Engineer: The target is a PilZ domain-containing protein from Sphingomonas, possibly just one domain of it: MSVRFQEPRLATELPAAMILDEGAPIEAALVNFSRHGFRLHVEGRYQAGETFRLEVAGWPRLVGRVIWSDKGRIGCLFDEPPSGKVFTAMCASATGFDRAAF

The starting design is a 91-residue minibinder: MITKEELLAELRRGRGRLEKLAAEAPEDEAAGIKILVGAFRVKEMKVLEDKDARGIIREDAGEAYEKVKDNPEIQKIIDDTEAELREVYGQ

Structure prediction before any mutation:
Amino acid sequence: MSVRFQEPRLATELPAAMILDEGAPIEAALVNFSRHGFRLHVEGRYQAGETFRLEVAGWPRLVGRVIWSDKGRIGCLFDEPPSGKVFTAMCASATGFDRAAF
Amino acid sequence: MITKEELLAELRRGRGRLEKLAAEAPEDEAAGIKILVGAFRVKEMKVLEDKDARGIIREDAGEAYEKVKDNPEIQKIIDDTEAELREVYGQ
Repeated sequence: MSVRFQEPRLATELPAAMILDEGAPIEAALVNFSRHGFRLHVEGRYQAGETFRLEVAGWPRLVGRVIWSDKGRIGCLFDEPPSGKVFTAMCASATGFDRAAF
Repeated sequence: MITKEELLAELRRGRGRLEKLAAEAPEDEAAGIKILVGAFRVKEMKVLEDKDARGIIREDAGEAYEKVKDNPEIQKIIDDTEAELREVYGQ
């Protein structure tokens, strides 16, 4: 197949916290997610490969890894993809599908 | 034969009905219905990915389903959706 399908992303408008190691929670906004990754709007610059805890109200604790960081945005992968039941619950928080997410 | 777009429209219709029921329900029932909304979104993602979207919605929702299992409108939404998915993917 010469055309690769993009993984669907679910749009959100969820306050989030990004917690690095022993640091204080950093306020962020979770703006979309998929089975394997998510995107935050958060101030600051972060190194690719950094891991952090992602906290969203009503979600279990998740661990993310920074893939890229640019101008108040970071693209992340889940360190381990959420289980099916956890992902189903996360999808309950979404507002729609975000096919145009950058 | 039902198209991908028609199947997505049916899933979105079922989810929309569940969302309306959740908005009208008491808090504890609404929480259960919202998990069903999430399960429908998982099915929509599978259809968008061109994957087999079959599966027992009741199983995906787990214990949340127990709070709403006696609601005949919810039962009909789930049954109709599962039957449509079985027709598309199981034949």

Where do they meet?

Analyst: The site combines a helical stretch of the target, including K85, F87, T88, A89 and C91, with loop residues such as E7, P8, L10, R35, A94 and F97. The binder mainly presents its second helix, from I35 to E49. The structures and binding effects here all come from computation, and none is measured in an experiment.

Engineer: The first round tries G55A, in a binder loop. What happens?

Analyst: It is predicted to bind more weakly than the start. G55 has no stable contact with the target, and the variant cannot be placed reliably, so contacts don't explain the result. Glycine allows backbone angles that are difficult for alanine, and this loop may need them.

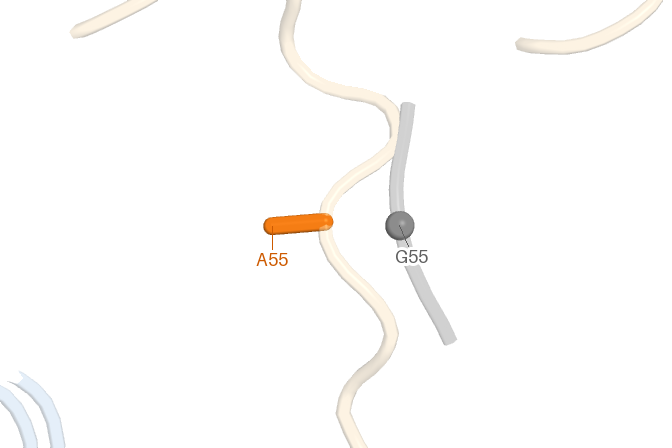
G55A, with no target residue close enough to draw; close-ups show old side chains in gray, new ones in orange and target residues in blue. Only one of the repeated predictions is pictured each time, with dashes for its possible hydrogen bonds; the description keeps to bonds found in a majority of the models.

Engineer: What about A9E, R41I and D60N together, one in each of the first three helices?

Analyst: That combination ranks lower, and its binding mode is uncertain. In the starting design, R41 rests against the target's C91 and A94, D60 grazes the target's K85 and T88, and A9 has no lasting contact. Losing arginine's reach or aspartate's charge could matter, but the replacements can't be judged separately.

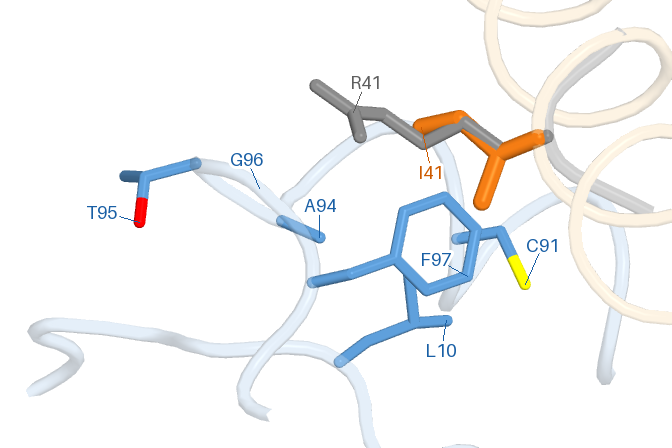
R41I overlaid on the earlier pose, near target residues L10, C91, A94 and F97.

Engineer: And E27P, in the second helix?

Analyst: It is expected to reduce affinity. E27 makes no consistent target contact, and the variant has no dependable pose, so any explanation is indirect. Proline restricts the backbone and may disturb the helix that carries the interface.

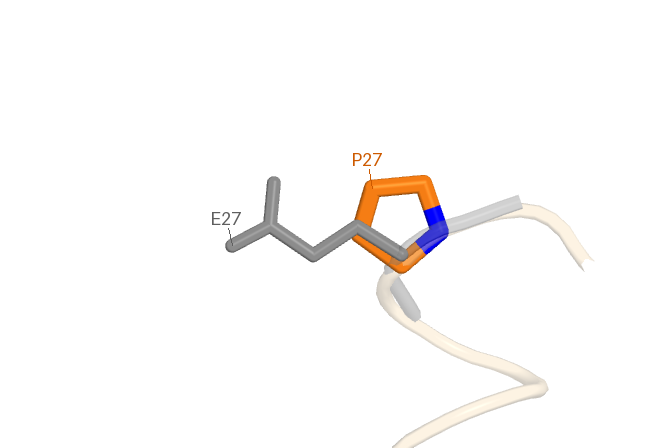
E27P overlaid on the earlier pose, with no target residue in drawing range.

Engineer: This round combines A39G, R41L and K46P, all in that helix.

Analyst: Together they are predicted to weaken binding. The binder's A39 brushes the target's T88, R41 lies against C91 and A94, and K46 sits near the target's R35, which is also positive. Removing that repulsion might help, but glycine and proline both tend to destabilize a helix in mid-course. With no reliable model of the new complex, the cause stays open.

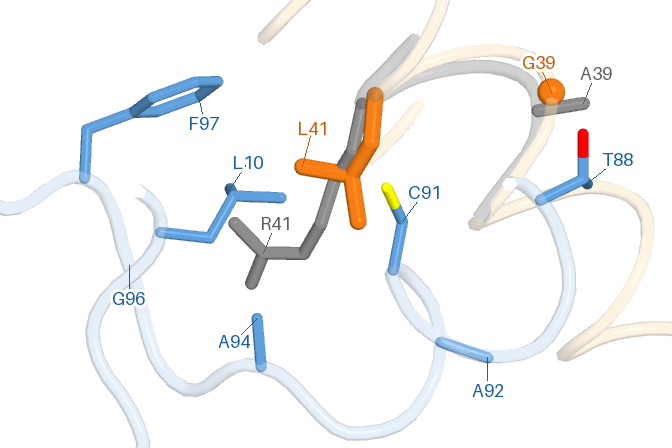
R41L and A39G overlaid on the earlier pose, with target residues including T88, C91, A94 and F97.

Engineer: How does G38H fare, also in the second helix?

Analyst: Predicted binding diminishes. The binder's G38 just skims the target's T88, C91 and A92, despite having no side chain. That suggests the helices approach too closely for a histidine ring, though the variant's placement is too uncertain to confirm a clash.

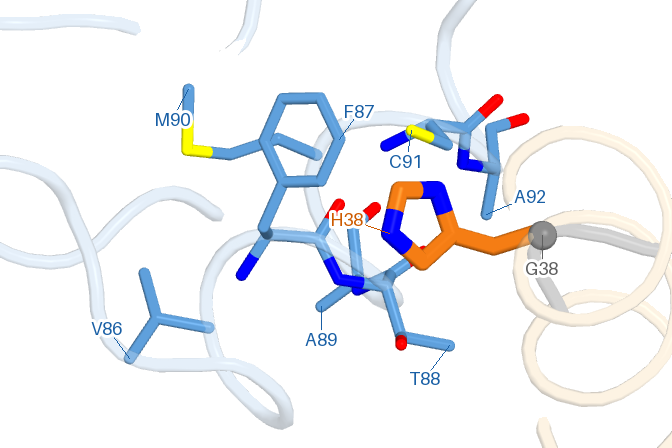
G38H overlaid on the earlier pose, facing target residues V86 through A92.

Engineer: What does I35H do, a turn earlier?

Analyst: It ranks lower than the start. The binder's I35 leans on the target's A89, and the histidine version finds no convincing arrangement. An aliphatic side chain probably suits alanine's methyl group better than a polar ring does.

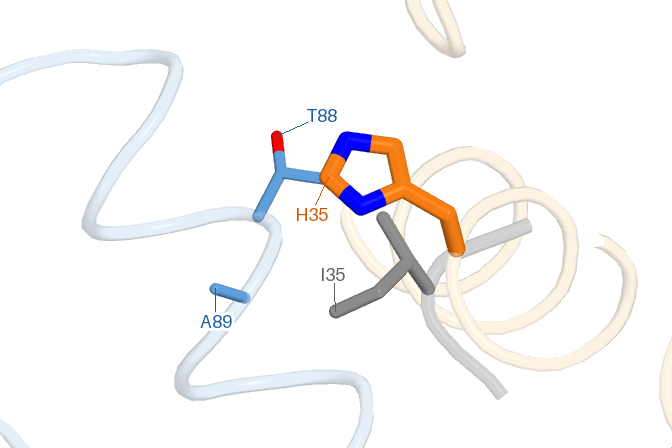
I35H beside target residues T88 and A89.

Engineer: And A39L on its own?

Analyst: Its rank is about unchanged, so the start remains the working design. The binder sits differently, however. Where A39 brushes the target's T88, L39 lies against the target's I67. A similar rank in another pose doesn't show that leucine fits the original interface.

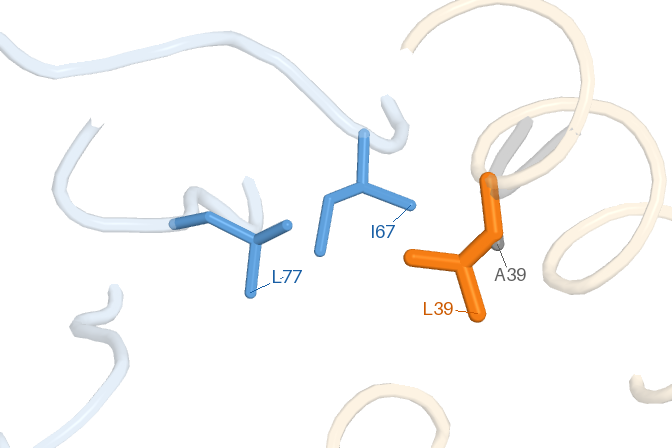
A39L near target residues I67 and L77, with the old binder overlaid on the new pose.

Engineer: What about A39V?

Analyst: Valine is predicted to bind more weakly, with no trustworthy pose. It branches next to the backbone and favors helices less than alanine or leucine. It may also crowd the target's T88, without finding the alternative arrangement that leucine does.

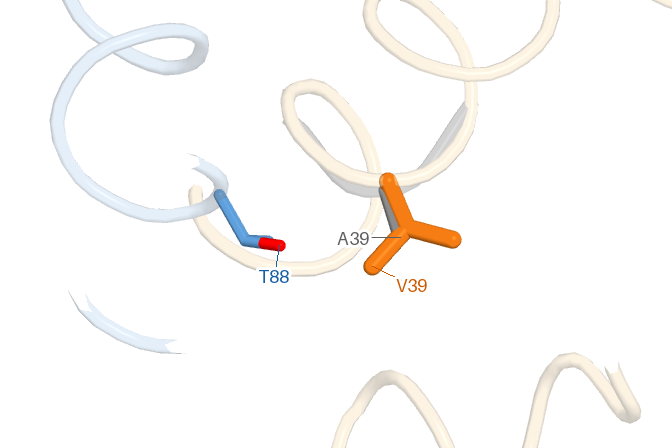
A39V overlaid on the earlier pose, next to the target's T88.

Engineer: Next come I35T, K46E and E49H together, along the second helix.

Analyst: The set is expected to reduce affinity, and the complex is poorly defined. In the working design, K46 is near the target's positive R35, while E49 touches P8 and lies near the negative E7. Both like-charge pairings would go, but the binder's I35 also becomes smaller and more polar beside the target's A89. A helpful replacement could be hidden by a harmful one.

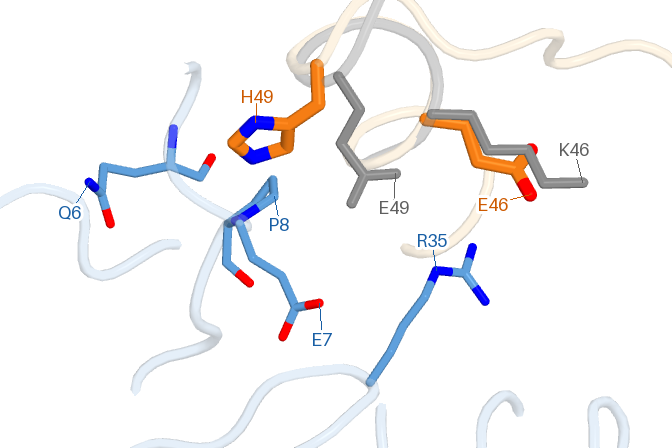
E49H and K46E overlaid on the earlier pose, with target residues Q6, E7, P8 and R35.

Engineer: What does I56V do, in the third helix?

Analyst: It is predicted to bind far more tightly, and becomes the working design. Neither isoleucine nor valine keeps a contact with the target here. The gains appear elsewhere: the binder's V42 now nestles against the target's T88 and C91 as well as F87, and the binder's D60 meets G84. Removing one carbon may let the binder's helices settle into a better fit, although the contacts don't reveal how.

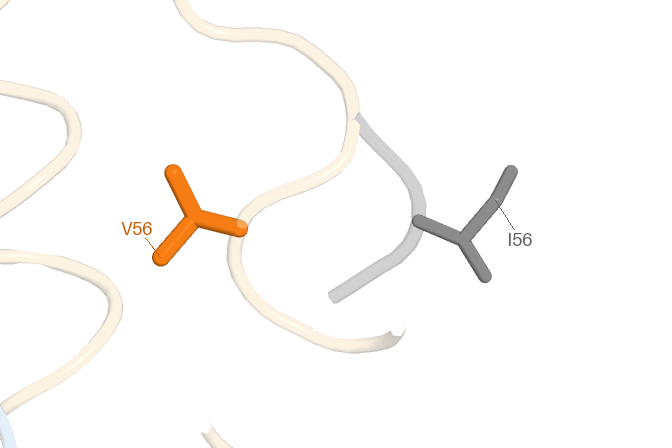
I56V, with the old binder overlaid on the new pose and no target residue close enough to draw.

Engineer: With V56 in place, how does K43M fare, in the second helix?

Analyst: It is expected to enhance affinity, and joins the working design. Again, neither side chain has a persistent target contact. The binder's E63, however, gains a salt bridge to the target's K85. Removing the binder's own lysine may free that glutamate or make the surface more welcoming to a positive partner.

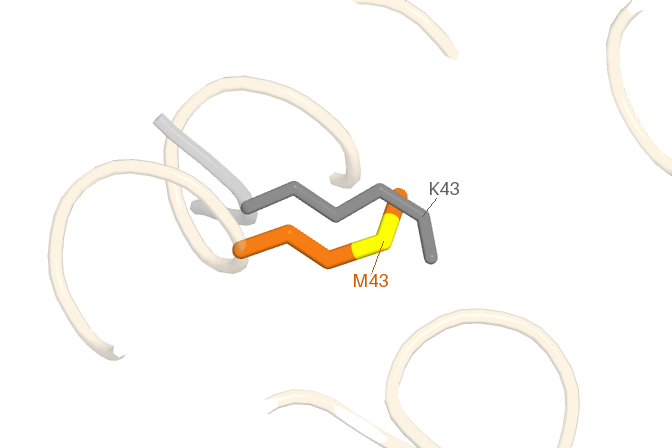
K43M, with no target residue near enough to appear.

Engineer: And its neighbor, with V42Q?

Analyst: That ranks far lower than the working design. The binder's V42 fits against the target's F87, T88 and C91, a largely nonpolar patch suited to a compact hydrophobe. Glutamine is longer, and its amide would probably be buried without good hydrogen-bond partners. The variant yields no credible pose.

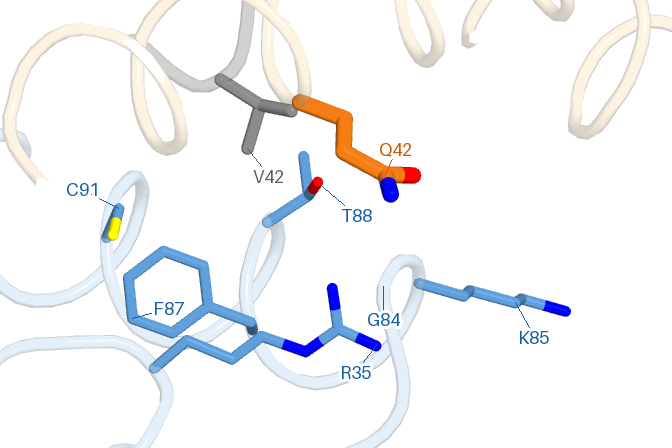
V42Q among target residues including F87, T88 and C91.

Engineer: What happens with E63G, in the third helix?

Analyst: It is predicted to weaken binding sharply, leaving the binder's position uncertain. Glycine cannot make E63's salt bridge to the target's K85, and it may loosen the helix too. The result supports a role for the charge pair without separating it from helix stability.

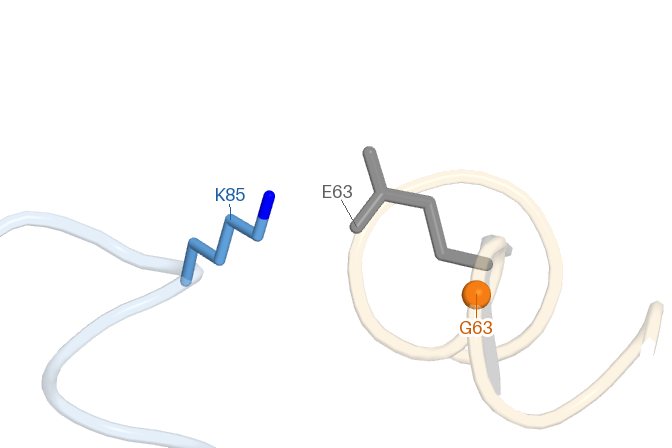
E63G overlaid on the earlier pose, opposite the target's K85.

Engineer: This round pairs E44V and K46D in the second helix with E59D in the third.

Analyst: The combination is predicted to boost binding, and all three are carried forward. K46, which by now only grazes the target's R35, gives way to an aspartate that forms a salt bridge with it. V44 keeps E44's contact with the target's F97, offering the ring a nonpolar neighbor. Position 59 has no steady contact either way.

The salt bridge is a plausible contributor, but no variant isolates it. The earlier K46E also puts an acid here and ranks lower, though with different companions and in a different background.

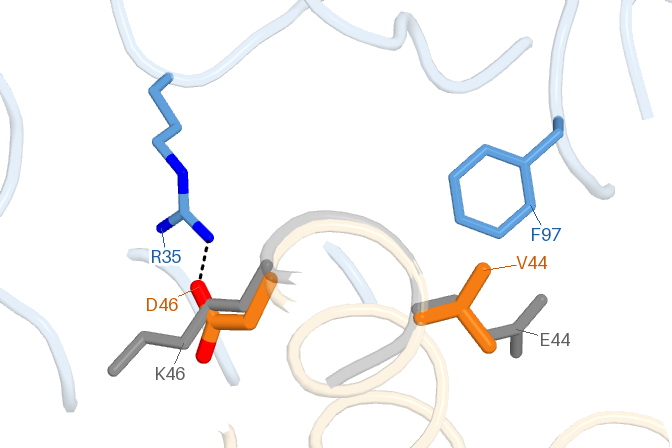
E44V and K46D with target residues R35 and F97.

Engineer: How about A39Y?

Analyst: Tyrosine is expected to reduce affinity greatly, and no clear pose emerges. Its ring may be too large for the spot where the binder's A39 brushes the target's T88. Size alone doesn't predict the rank, since leucine holds level, but leucine does so in a different pose.

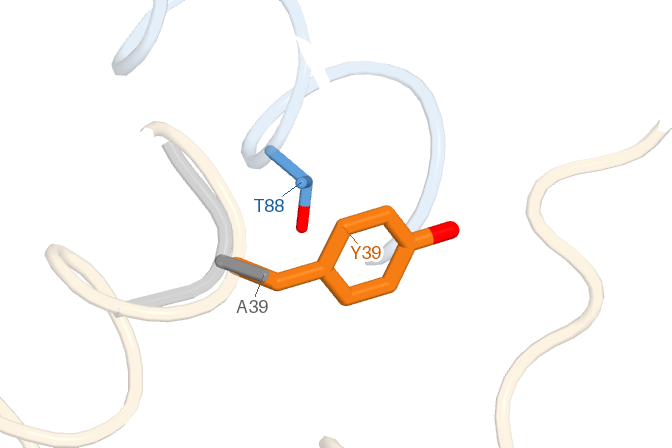
A39Y overlaid on the earlier pose, beside the target's T88.

Engineer: And M45Y, in the same helix?

Analyst: It is predicted to strengthen binding, and becomes the working design. The binder's M45 lies against the target's P8, F87 and F97. Tyrosine keeps those contacts, reaches L10 and R35, and hydrogen-bonds to E7 and the backbone of R35. This pocket seems to suit a ring with a polar tip. Nearby, the binder's L48 gains contact with the target's F97, and E49 with E7.

There are trades. The binder's E49 loses a salt bridge to R35, and D60 loses a hydrogen bond to the backbone of the target's K85. A like-charge pairing between the binder's K51 and R35 also disappears.

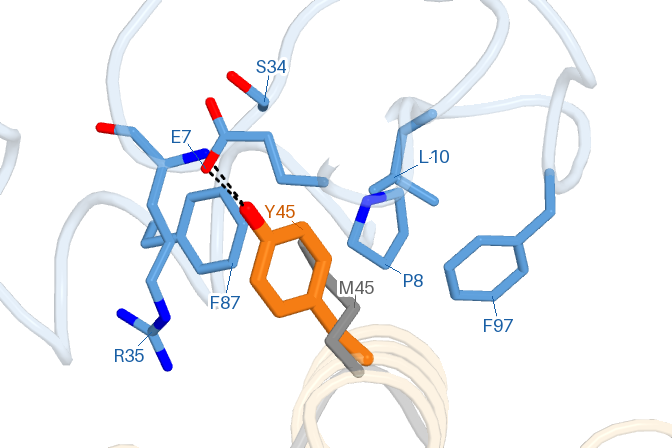
M45Y surrounded by target residues including E7, P8, L10, R35, F87 and F97.

Engineer: Which design comes out best overall?

Analyst: The one carrying K43M, E44V, M45Y, K46D, I56V and E59D. It ranks far higher than the start, and its interface is predicted with confidence: MITKEELLAELRRGRGRLEKLAAEAPEDEAAGIKILVGAFRVMVYDVLEDKDARGVIRDDAGEAYEKVKDNPEIQKIIDDTEAELREVYGQ

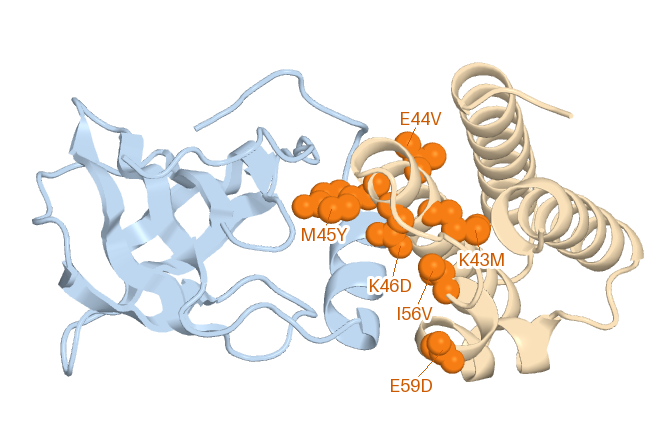
The final complex, with the target in pale blue, the binder in pale orange and the side chains that differ from the start as orange spheres.

Engineer: So what does this target want from a binder?

Analyst: The predictions favor a helix with a compact hydrophobe at binder position 42, against the target's F87, T88 and C91, and tyrosine at 45, pairing nonpolar contact with hydrogen bonds to E7 and R35. Around these, the binder's I35 covers A89, V44 and L48 meet F97, and R41 lies along L10, C91 and F97 while hydrogen-bonding to the backbone of C91 and A94.

They also favor acids facing the target's positive residues, with D46 opposite R35 and E63 opposite K85, although D46 is only tried in combination. Positions without direct contact count too: valine at 56 and methionine at 43 each improve predicted binding.

They argue against polar replacements at binder positions 35 and 42, added bulk at 38 or 39 in this pose, proline in the interface helix, and giving up G55 or E63.